# Fitting an antibody Fv to a helical site on ArdA

The antirestriction protein ArdA, from bacteria, poses a problem of mixed chemistry. At this site, aromatic and aliphatic side chains lie among charged ones, so a binder must cover the greasy patches while leaving polar groups a partner or access to water.

Target sequence: MRIYLLNNTKPYHDEDDGYSGDWFNCPINFDEVREKLGVENEEQVEIADYELPFHINTDTPIWEINALCRFVLEIDGTPIGNEMKAIQQKWFDSFEDFIDHKDEIRYYDVGDGAALAEYLICEENIFGEIPHELQKHIDYHSYGNELEMDDRYLFTTSGVFRYQ

Starting Fv: VH: EVQLLESGGGLEQPGGSLRLSCVVSGFTVSSYAMNWVRQAPGKGLEWVAIILGKKGFTYHADSVKGRFTISRDDSKNTLFLQMNNLRAEDTAVYYCTTGDQDDYSGSFAFWGQGTLVTVSS VL: DIVMTQSPLSLPVSPGEPASISCRSTQSLLLNNKNFLDWYLQKPGQSPQLLIYLASNRASGVPDRFSGSGSGTYFTLKISRVEAEDFGVYYCVQQLVYPPTFGQGTKLEIK

A model of the two together, with the target as the first chain:
């Protein structure tokens, strides 16, 4: 997570020496911005680019960006955090909407539809307890194909997610 | 110069509702994050909820999610906490708090004096 | 959630003596060479007040007898010479991720 900040009090130049800007890691330590860009306050900087898992505008306050980054840091290193772009694209209209509902997302550490089907049937007993002798005759691949087409499931390289 | 003044606390029964208010002066309530933090009698501090940004994004602690709603009225420069389905464990002094406008660390720099909510049968 | 653990929970001390309070987190609070830990004092009958931010920086108006140190998962608040107005409950809090989480408090009390 980082943003590119420009010192907007310096003359603009198109050549290699025309920009006074740098990348800063989020949450932003503004003392570093002051030192590196020679600025005193946020009014003297402009956001020119960003690498964030959420959308911002050029007028988004740095304080707000820092707060949103803390929500990302909470899920960092988790399966949901690793796949948050895909999760947002499938089920949510915004980063905020995703954060509000992230605890409703279930994660299954399985590789494909057949593995998910076996887990749901045999471990979670979604059809009730099935005798061991019958479990080996279930067509997990066929049921797994149905799960792969079910919009409540998202299949990723990190595993499978369910929302609703 | 910055002042936060809570009100709306009182005695309520389990399952009841209260609305807390926090009148803000010295800055605009929508221009920074506003928080509620509570303290049960003789206990420590617990963060409750935040509202932040121009769009008013809200987030609540798991212990109150679905029962409490943080909000604000920008025209009155006032922060609110709507508390529904109250439980005995919600008994606490409720503080509104915010950071310094020049501090990007997210510290709770300014606190109100608190308002007491008591939930008992 | 990041769990914050303070030690001791109660610290009897005579005025004029030094005091030291520790705080431990279940996850590192170090990011980009900053530690996102604050210290607060709550005097009897008062709201909490910020003492130390970013582990080691004194808030405005806080006497220099208060100092914070530590990094990562272990932090210390020191009072070089306890004054009468220093008695109360001290809290550490992490501000790295939401939700922010507080230690259980350390009561500094007259010995």
């Amino acid at each position: 997570m980082r943003i590119y900040l420009l010192n907007n009090t310096k003359p603009y130049h198109d050549e290699d020496d025309g920009y006074s800007g740098d990348w800063f890691n989020c949450p932003i330590n503004f003392d570093e911005v002051r030192e590196k860009l020679g600025v005193e306050n946020e009014e003297q900087v402009e956001i020119a680019d960003y690498e964030l898992p959420f959308h911002i505008n050029t007028d988004t306050p740095i304080w707000e960006i820092n707060a949103l980054c803390r929500f990302v840091l909470e899920i960092d290193g988790t399966p949901i955090g690793n796949e948050m772009k895909a999760i947002q694209q499938k089920w949510f209209d915004s980063f905020e909407d995703f954060i509000d509902h992230k605890d409703e997302i279930r994660y299954y550490d399985v590789g494909d539809g057949a593995a998910l089907a076996e887990y749901l049937i045999c471990e979670e007993n979604i059809f009730g307890e099935i005798p061991h002798e019958l479990q080996k005759h279930i067509d997990y691949h066929s049921y797994g194909n149905e799960l792969e087409m079910d919009d409540r499931y998202l299949f990723t390289t990190s595993g499978v997610f369910r929302y609703q | 110069e910055v002042q936060l003044l809570e009100s709306g606390g009182g005695l309520e029964q389990p399952g009841g509702s209260l609305r807390l208010s926090c009148v803000v002066s010295g800055f605009t309530v929508s221009s920074y994050a506003m928080n509620w933090v509570r303290q049960a009698p003789g206990k420590g501090l617990e963060w409750v909820a935040i509202i932040l940004g121009k769009k008013g994004f809200t987030y609540h602690a798991d212990s109150v999610k679905g029962r409490f709603t943080i909000s604000r009225d920008d025209s009155k420069n006032t922060l609110f906490l709507q508390m529904n389905n109250l439980r005995a464990e919600d008994t606490a002094v409720y503080y509104c708090t915010t950071g310094d406008q020049d501090d990007y660390s997210g510290s709770f720099a300014f606190w109100g004096q608190g308002t007491l909510v008591t939930v008992s049968s | 959630d990041i769990v914050m653990t303070q030690s001791p929970l109660s610290l009897p001390v005579s005025p004029g003596e030094p005091a030291s309070i520790s705080c431990r987190s279940t996850q590192s609070l170090l990011l980009n060479n900053k530690n996102f830990l604050d210290w607060y004092l709550q005097k009897p009958g008062q709201s909490p007040q910020l003492l130390i931010y970013l582990a080691s920086n004194r808030a405005s108006g806080v006497p220099d007898r208060f100092s914070g140190s530590g990094s990562g998962t272990y932090f210390t608040l020191k009072i070089s010479r306890v004054e009468a107005e220093d008695f109360g409950v001290y809290y550490c809090v992490q501000q790295l991720v939401y939700p922010p989480t507080f230690g259980q408090g350390t009561k500094l009390e007259i010995k």

All structures and outcomes here are computed, from predicted complexes assessed at their interface, rather than measured. Binder residues are labelled VH or VL, and all others belong to the target. Numbering is sequential along each chain.

## 1. VH Y59K

Once VH Y59K is made, the binder is predicted to grip ArdA far more loosely than the starting design does. The CDR-H2 tyrosine rests against target F71 and I99 and hydrogen-bonds to K102. Lysine probably sacrifices that packing and brings like charges together, although the variant cannot be placed reliably.

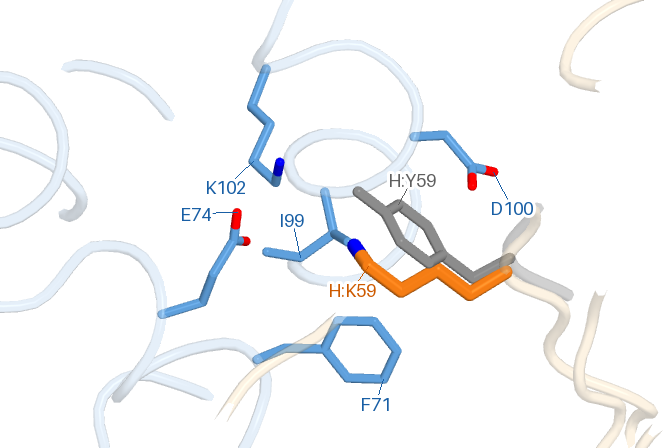
VH Y59K overlaid on the earlier pose, with the old side chain gray, the new one orange, and target F71, E74, I99, D100 and K102 blue. The close-ups each come from a single predicted structure, whose polar contacts are dashed; the text goes by what most predictions agree on, which may be fewer bonds.

## 2. VH Y32F+L52F+G106L and VL V97Y

For VH Y32F+L52F+G106L with VL V97Y, we'd expect binding to be far weaker than the running best's. The original residues meet target W63, E64, R70 (faintly) and the L73/E74 pair, respectively. Most of the substitutions add bulk, so crowding is plausible, but no dependable complex emerges and none can be blamed individually.

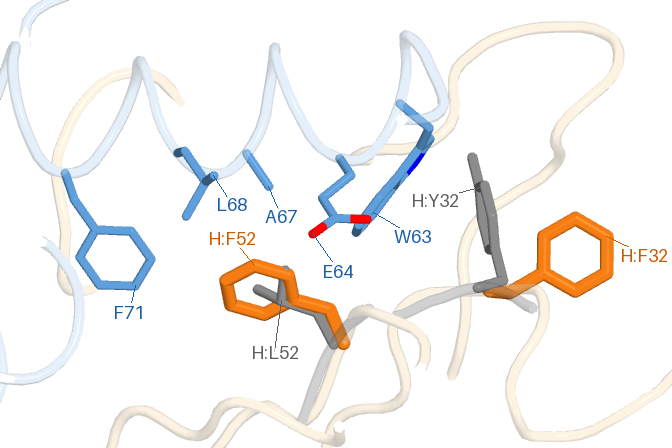
VH Y32F+L52F overlaid on the earlier pose, near target W63, E64, A67, L68 and F71.

## 3. VH D103M and VL L31E+F36W+Q95W

Predicted affinity after VH D103M with VL L31E+F36W+Q95W stands far below that of the running best. Beforehand, VH D103 has no lasting contact, VL L31 covers target L73, VL F36 grazes R70, and the VL Q95 backbone hydrogen-bonds to R70. Charge beside the leucine or bulk around the arginine could be responsible, but the variant's binding geometry is uncertain.

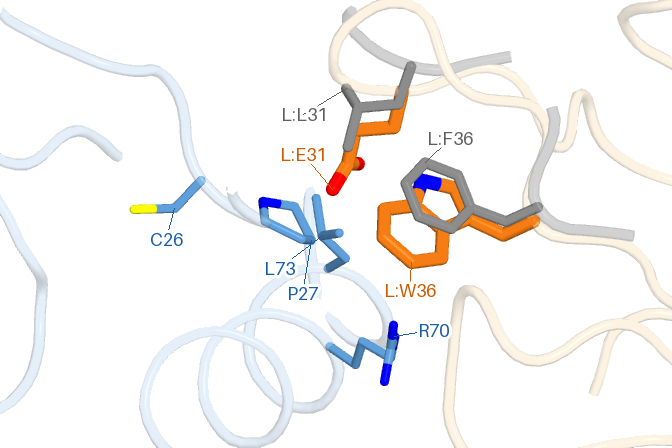
VL L31E+F36W overlaid on the earlier pose, near target C26, P27, R70 and L73.

## 4. VH A33S

With VH A33S, the modelled grip is far looser than the running best's. This CDR-H1 alanine lies against target W63, and the serine variant finds no convincing orientation. Its hydroxyl may be costly to bury against the indole ring. The starting design remains the running best.

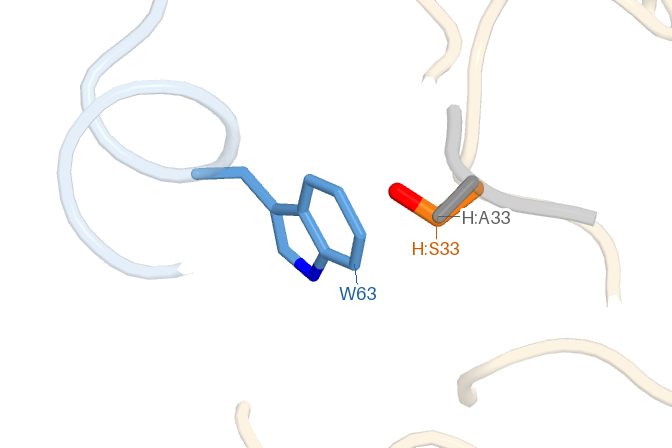
VH A33S overlaid on the earlier pose, beside target W63.

## 5. VL K34Q

For VL K34Q, we'd expect stronger binding than the running best's. The CDR-L1 lysine only brushes target N29, whereas glutamine settles against it. A neutral amide probably fits this loop with a smaller penalty for shedding water. The substitution is carried forward.

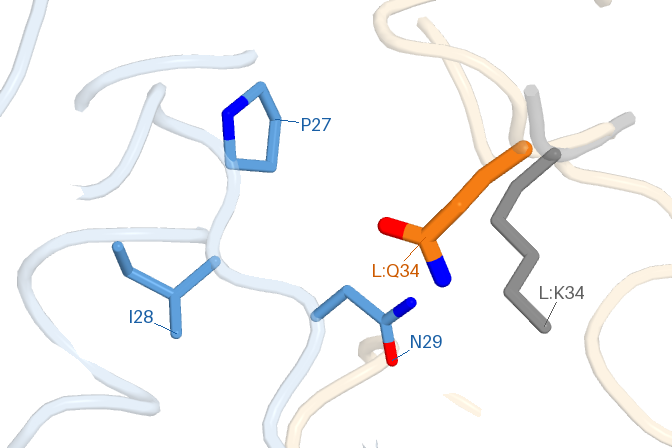
VL K34Q beside target P27, I28 and N29.

## 6. VL Q95N

Computed affinity after VL Q95N stands above that of the running best. In the current model, this CDR-L3 glutamine leans on target R70 and hydrogen-bonds to it through both side chain and backbone. The shorter asparagine retains only the backbone bond, so the contacts do not explain the gain. The running best now carries VL K34Q+Q95N.

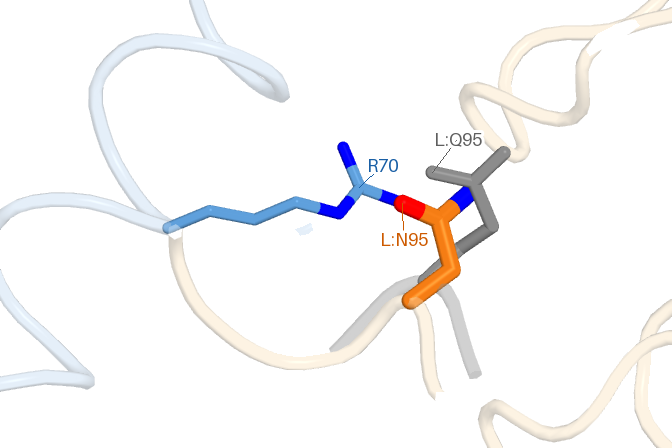
VL Q95N beside target R70.

## 7. VH L52F and VL N33G+N95Q+V97I

Once VH L52F and VL N33G+N95Q+V97I are made, the predicted grip is looser than the running best's. VH F52 extends the leucine's contacts with target W63 and L68 to E64, A67 and F71. VL I97 still meets L73 and E74, and VL position 33 stays unengaged. VL Q95 regains its side-chain bond to R70, while VH S105 loses its backbone bond there and polar contacts appear elsewhere. Reversing the favorable VL Q95N may contribute to the decline.

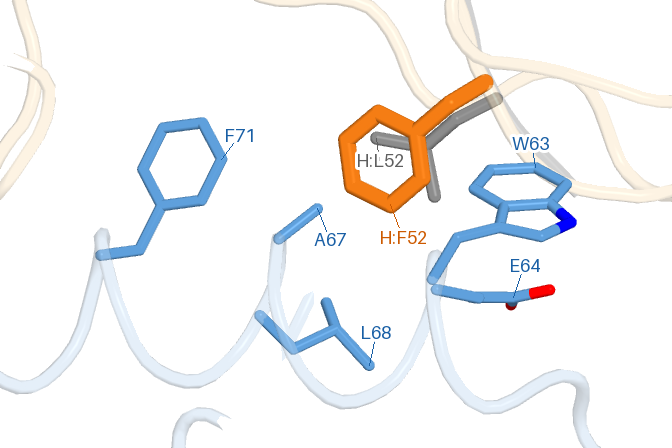
VH L52F among target W63, E64, A67, L68 and F71.

## 8. VH G106N

For VH G106N, we'd expect binding on par with the running best's. Asparagine in CDR-H3 presses against target R70, which glycine scarcely reaches, but VL N32 loses contact with target N25. These effects may cancel, and the variant is set aside.

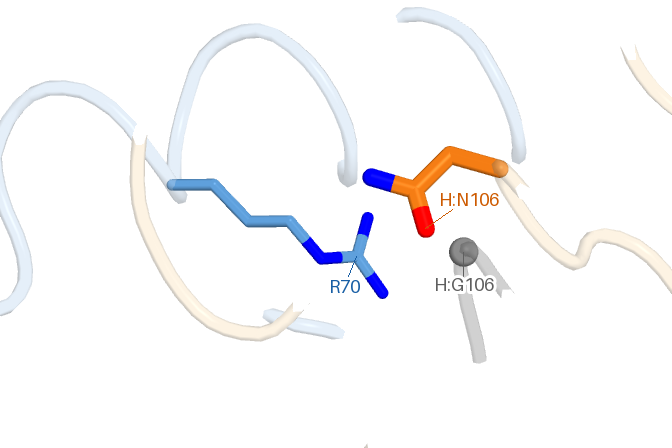
VH G106N beside target R70.

## 9. VH V29I+Y32N and VL Q34A+N95R

Modelled affinity after VH V29I+Y32N with VL Q34A+N95R falls below that of the running best. VH position 29 remains out of contact, VH N32 gives up target W63, and VL A34 gives up N29. The binder shifts, and VL R95 leaves R70 for a salt bridge with E51 and a backbone bond to the similarly charged R2. VH Y59 loses its bond to K102, and VH Y104 its contacts with F30 and E42. The new pairings apparently do not repay these losses.

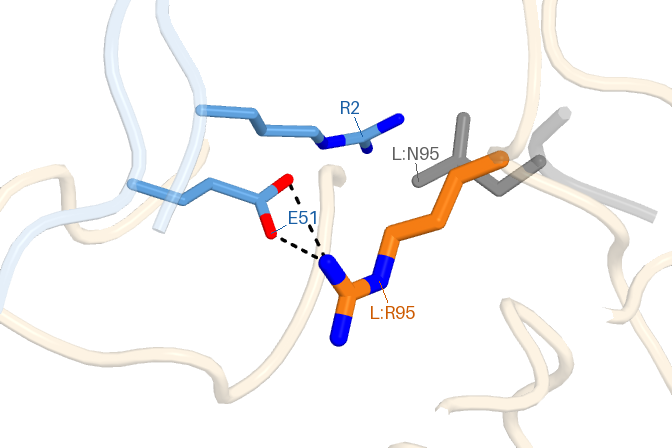
VL N95R near target R2 and E51, with the old binder overlaid on the new pose.

## 10. VL F36Y

With VL F36Y, the binder is expected to grip about as tightly as the running best. The CDR-L1 phenylalanine sits against target P27, while tyrosine only skims it. The hydroxyl finds no evident partner, and phenylalanine stays.

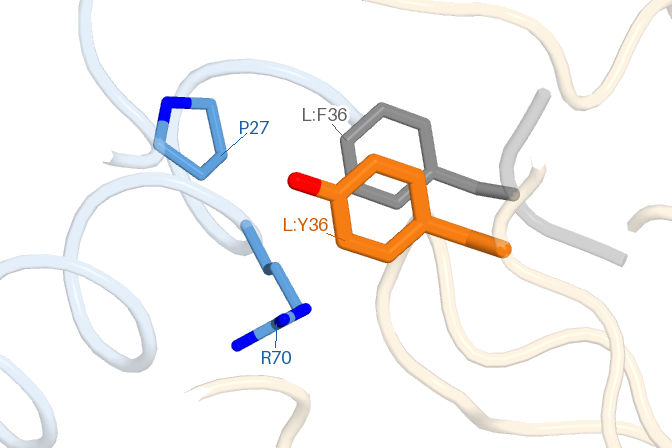
VL F36Y near target P27 and R70.

## 11. VL L31R

For VL L31R, predicted binding is on par with the running best's. Hydrophobic contact with target L73 gives way to a salt bridge with D76, and VL N32 gains a hydrogen bond to the backbone of target C26. The trade appears even and is not adopted.

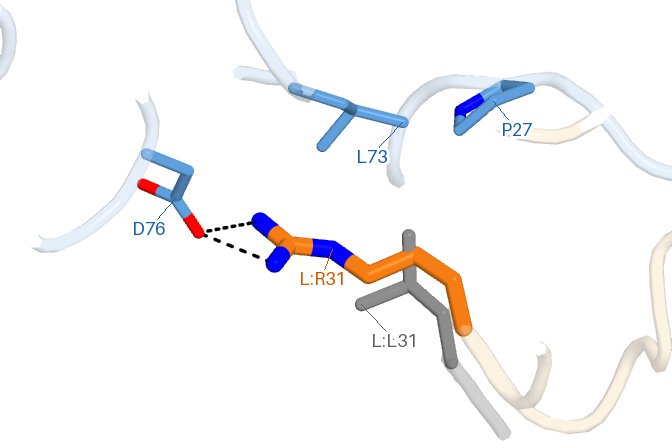
VL L31R near target P27, L73 and D76.

## 12. VH Y32R

Computed affinity after VH Y32R stands level with that of the running best, which is retained. Arginine keeps little of the tyrosine's contact with target W63, and VL N32 slips away from N25. This suggests that the CDR-H1 ring is dispensable here.

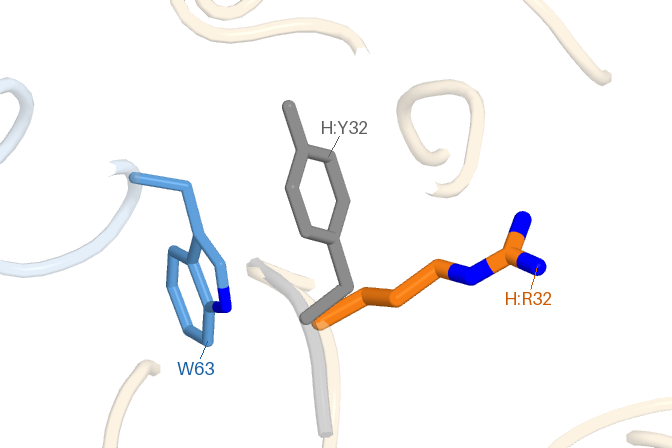
VH Y32R beside target W63.

## 13. VH Y32F

Once VH Y32F is made, the modelled grip roughly matches the running best's. Either ring lies against target W63, so the hydroxyl seems to contribute little. The running best is unchanged.

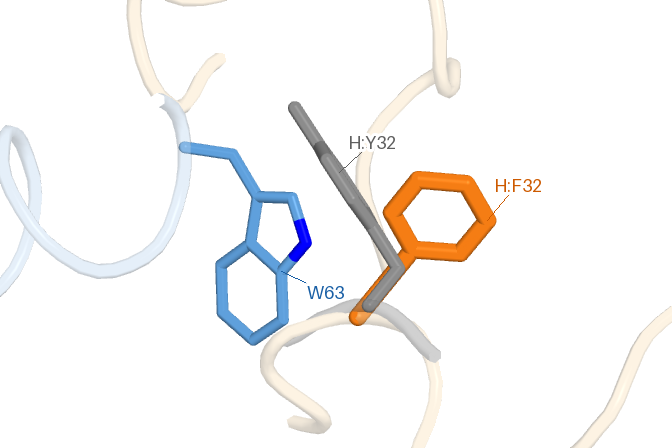
VH Y32F beside target W63.

## 14. VH Y32R+G99M+G106N and VL L31R

For VH Y32R+G99M+G106N with VL L31R, we'd expect stronger binding than the running best's. VH R32 largely releases target W63, while VH M99 in CDR-H3 reaches it from a previously unengaged position. Where glycine merely grazes R70, VH N106 hydrogen-bonds to that arginine and the W63 backbone, and rests on A67. VL R31 exchanges L73 for contact with P27 and a salt bridge to D76. Hydrogen bonds from VH S31 to W63 and VH Y59 to K102 disappear, as does a like-charge approach between VH D62 and target D103.

Only VH G99M is untested alone, and the other substitutions are individually neutral. The gain could therefore reflect methionine's flexible, nonpolar fit against the indole, or cooperation among the changes. All four are carried forward.

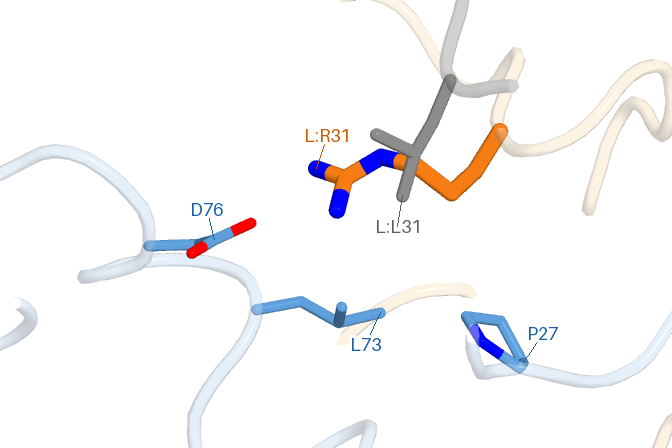
VL L31R in the combined variant, near target P27, L73 and D76.

## 15. VL F36Y

Predicted affinity after VL F36Y stands level with that of the new running best. This time tyrosine keeps target P27 and adds R70. VL Q34 gains a hydrogen bond to N29, but VL R31 loses P27. Contacts seem merely redistributed, and phenylalanine stays.

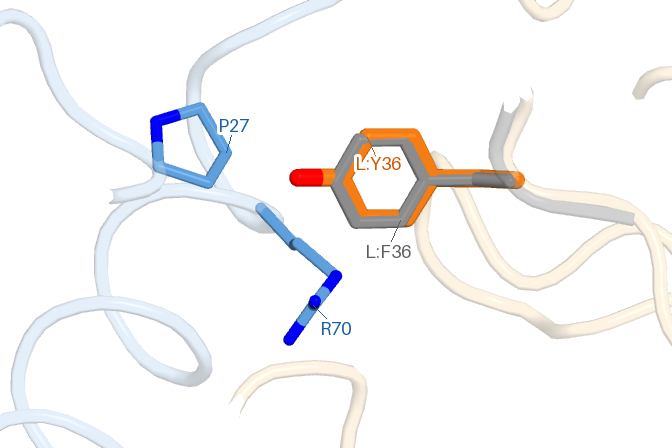
VL F36Y with target P27 and R70.

## 16. VL N33G

With VL N33G, the binder is predicted to hold about as tightly as the running best. Glycine removes a CDR-L1 hydrogen bond to target E32, perhaps one that water readily replaces. Asparagine is retained.

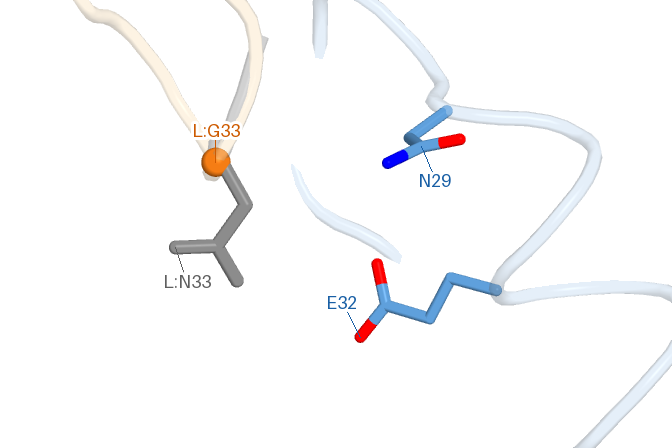
VL N33G near target N29 and E32.

## 17. VL N57K

For VL N57K, we'd expect binding comparable to the running best's. Lysine gives this previously unengaged CDR-L2 position a salt bridge to target D31, while VL N32 loses its backbone bond to N29. The exchange seems to bring no net benefit and is not kept.

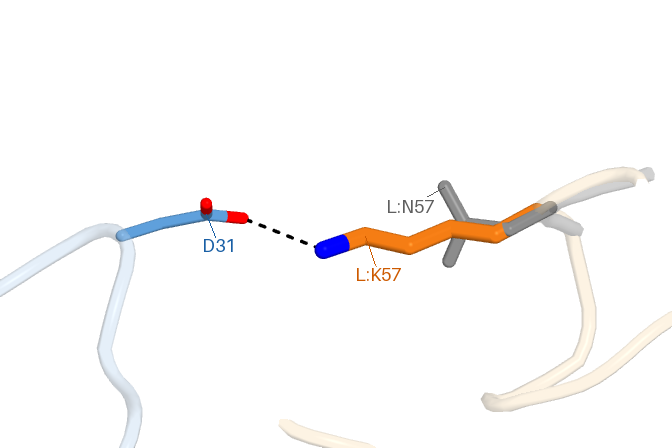
VL N57K beside target D31.

## What ArdA asks of a binder

The overall best is variant 14, which carries VH Y32R+G99M+G106N and VL L31R+K34Q+Q95N. Its interface is modelled with confidence, and its predicted binding is far stronger than the starting design's.

Final Fv: VH: EVQLLESGGGLEQPGGSLRLSCVVSGFTVSSRAMNWVRQAPGKGLEWVAIILGKKGFTYHADSVKGRFTISRDDSKNTLFLQMNNLRAEDTAVYYCTTMDQDDYSNSFAFWGQGTLVTVSS VL: DIVMTQSPLSLPVSPGEPASISCRSTQSLLRNNQNFLDWYLQKPGQSPQLLIYLASNRASGVPDRFSGSGSGTYFTLKISRVEAEDFGVYYCVQNLVYPPTFGQGTKLEIK

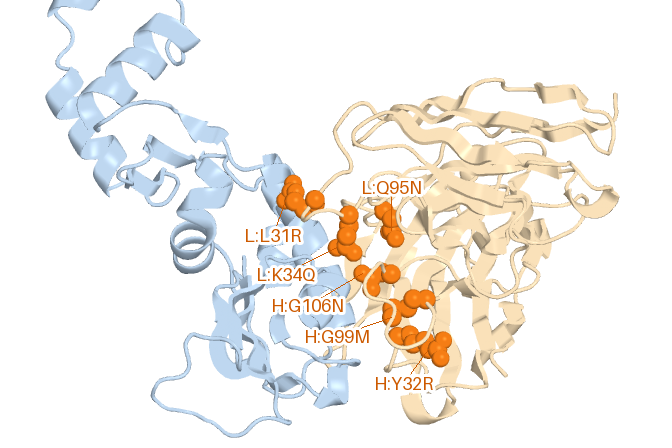
The final complex, with ArdA pale blue, the binder pale orange, and side chains that differ from the start as orange spheres.

The predictions favor nonpolar cover for the target's helices. Target W63 is surrounded by a small alanine at VH 33, flexible hydrophobic residues at VH L52 and VH M99, and the ring of VH Y104. Target F71 takes aromatic partners in VH F57, VH Y59 and VL Y98, while VL L96 covers L73.

Around these patches, the models favor neutral amides. VH N106 and the backbone of VL N95 hydrogen-bond to target R70, while VL N32 and VL Q34 engage the loop from N25 to N29. VL R31 pairs with D76, although that salt bridge alone brings no predicted gain. VH 32 accepts tyrosine, phenylalanine or arginine.

The clearest changes to avoid are serine at VH 33 and lysine at VH 59, each of which sharply weakens predicted binding by itself. Variants that add several bulky residues around R70 and its neighbors also fare poorly. Extra contacts do not guarantee better computed affinity, so each is best weighed against what it displaces.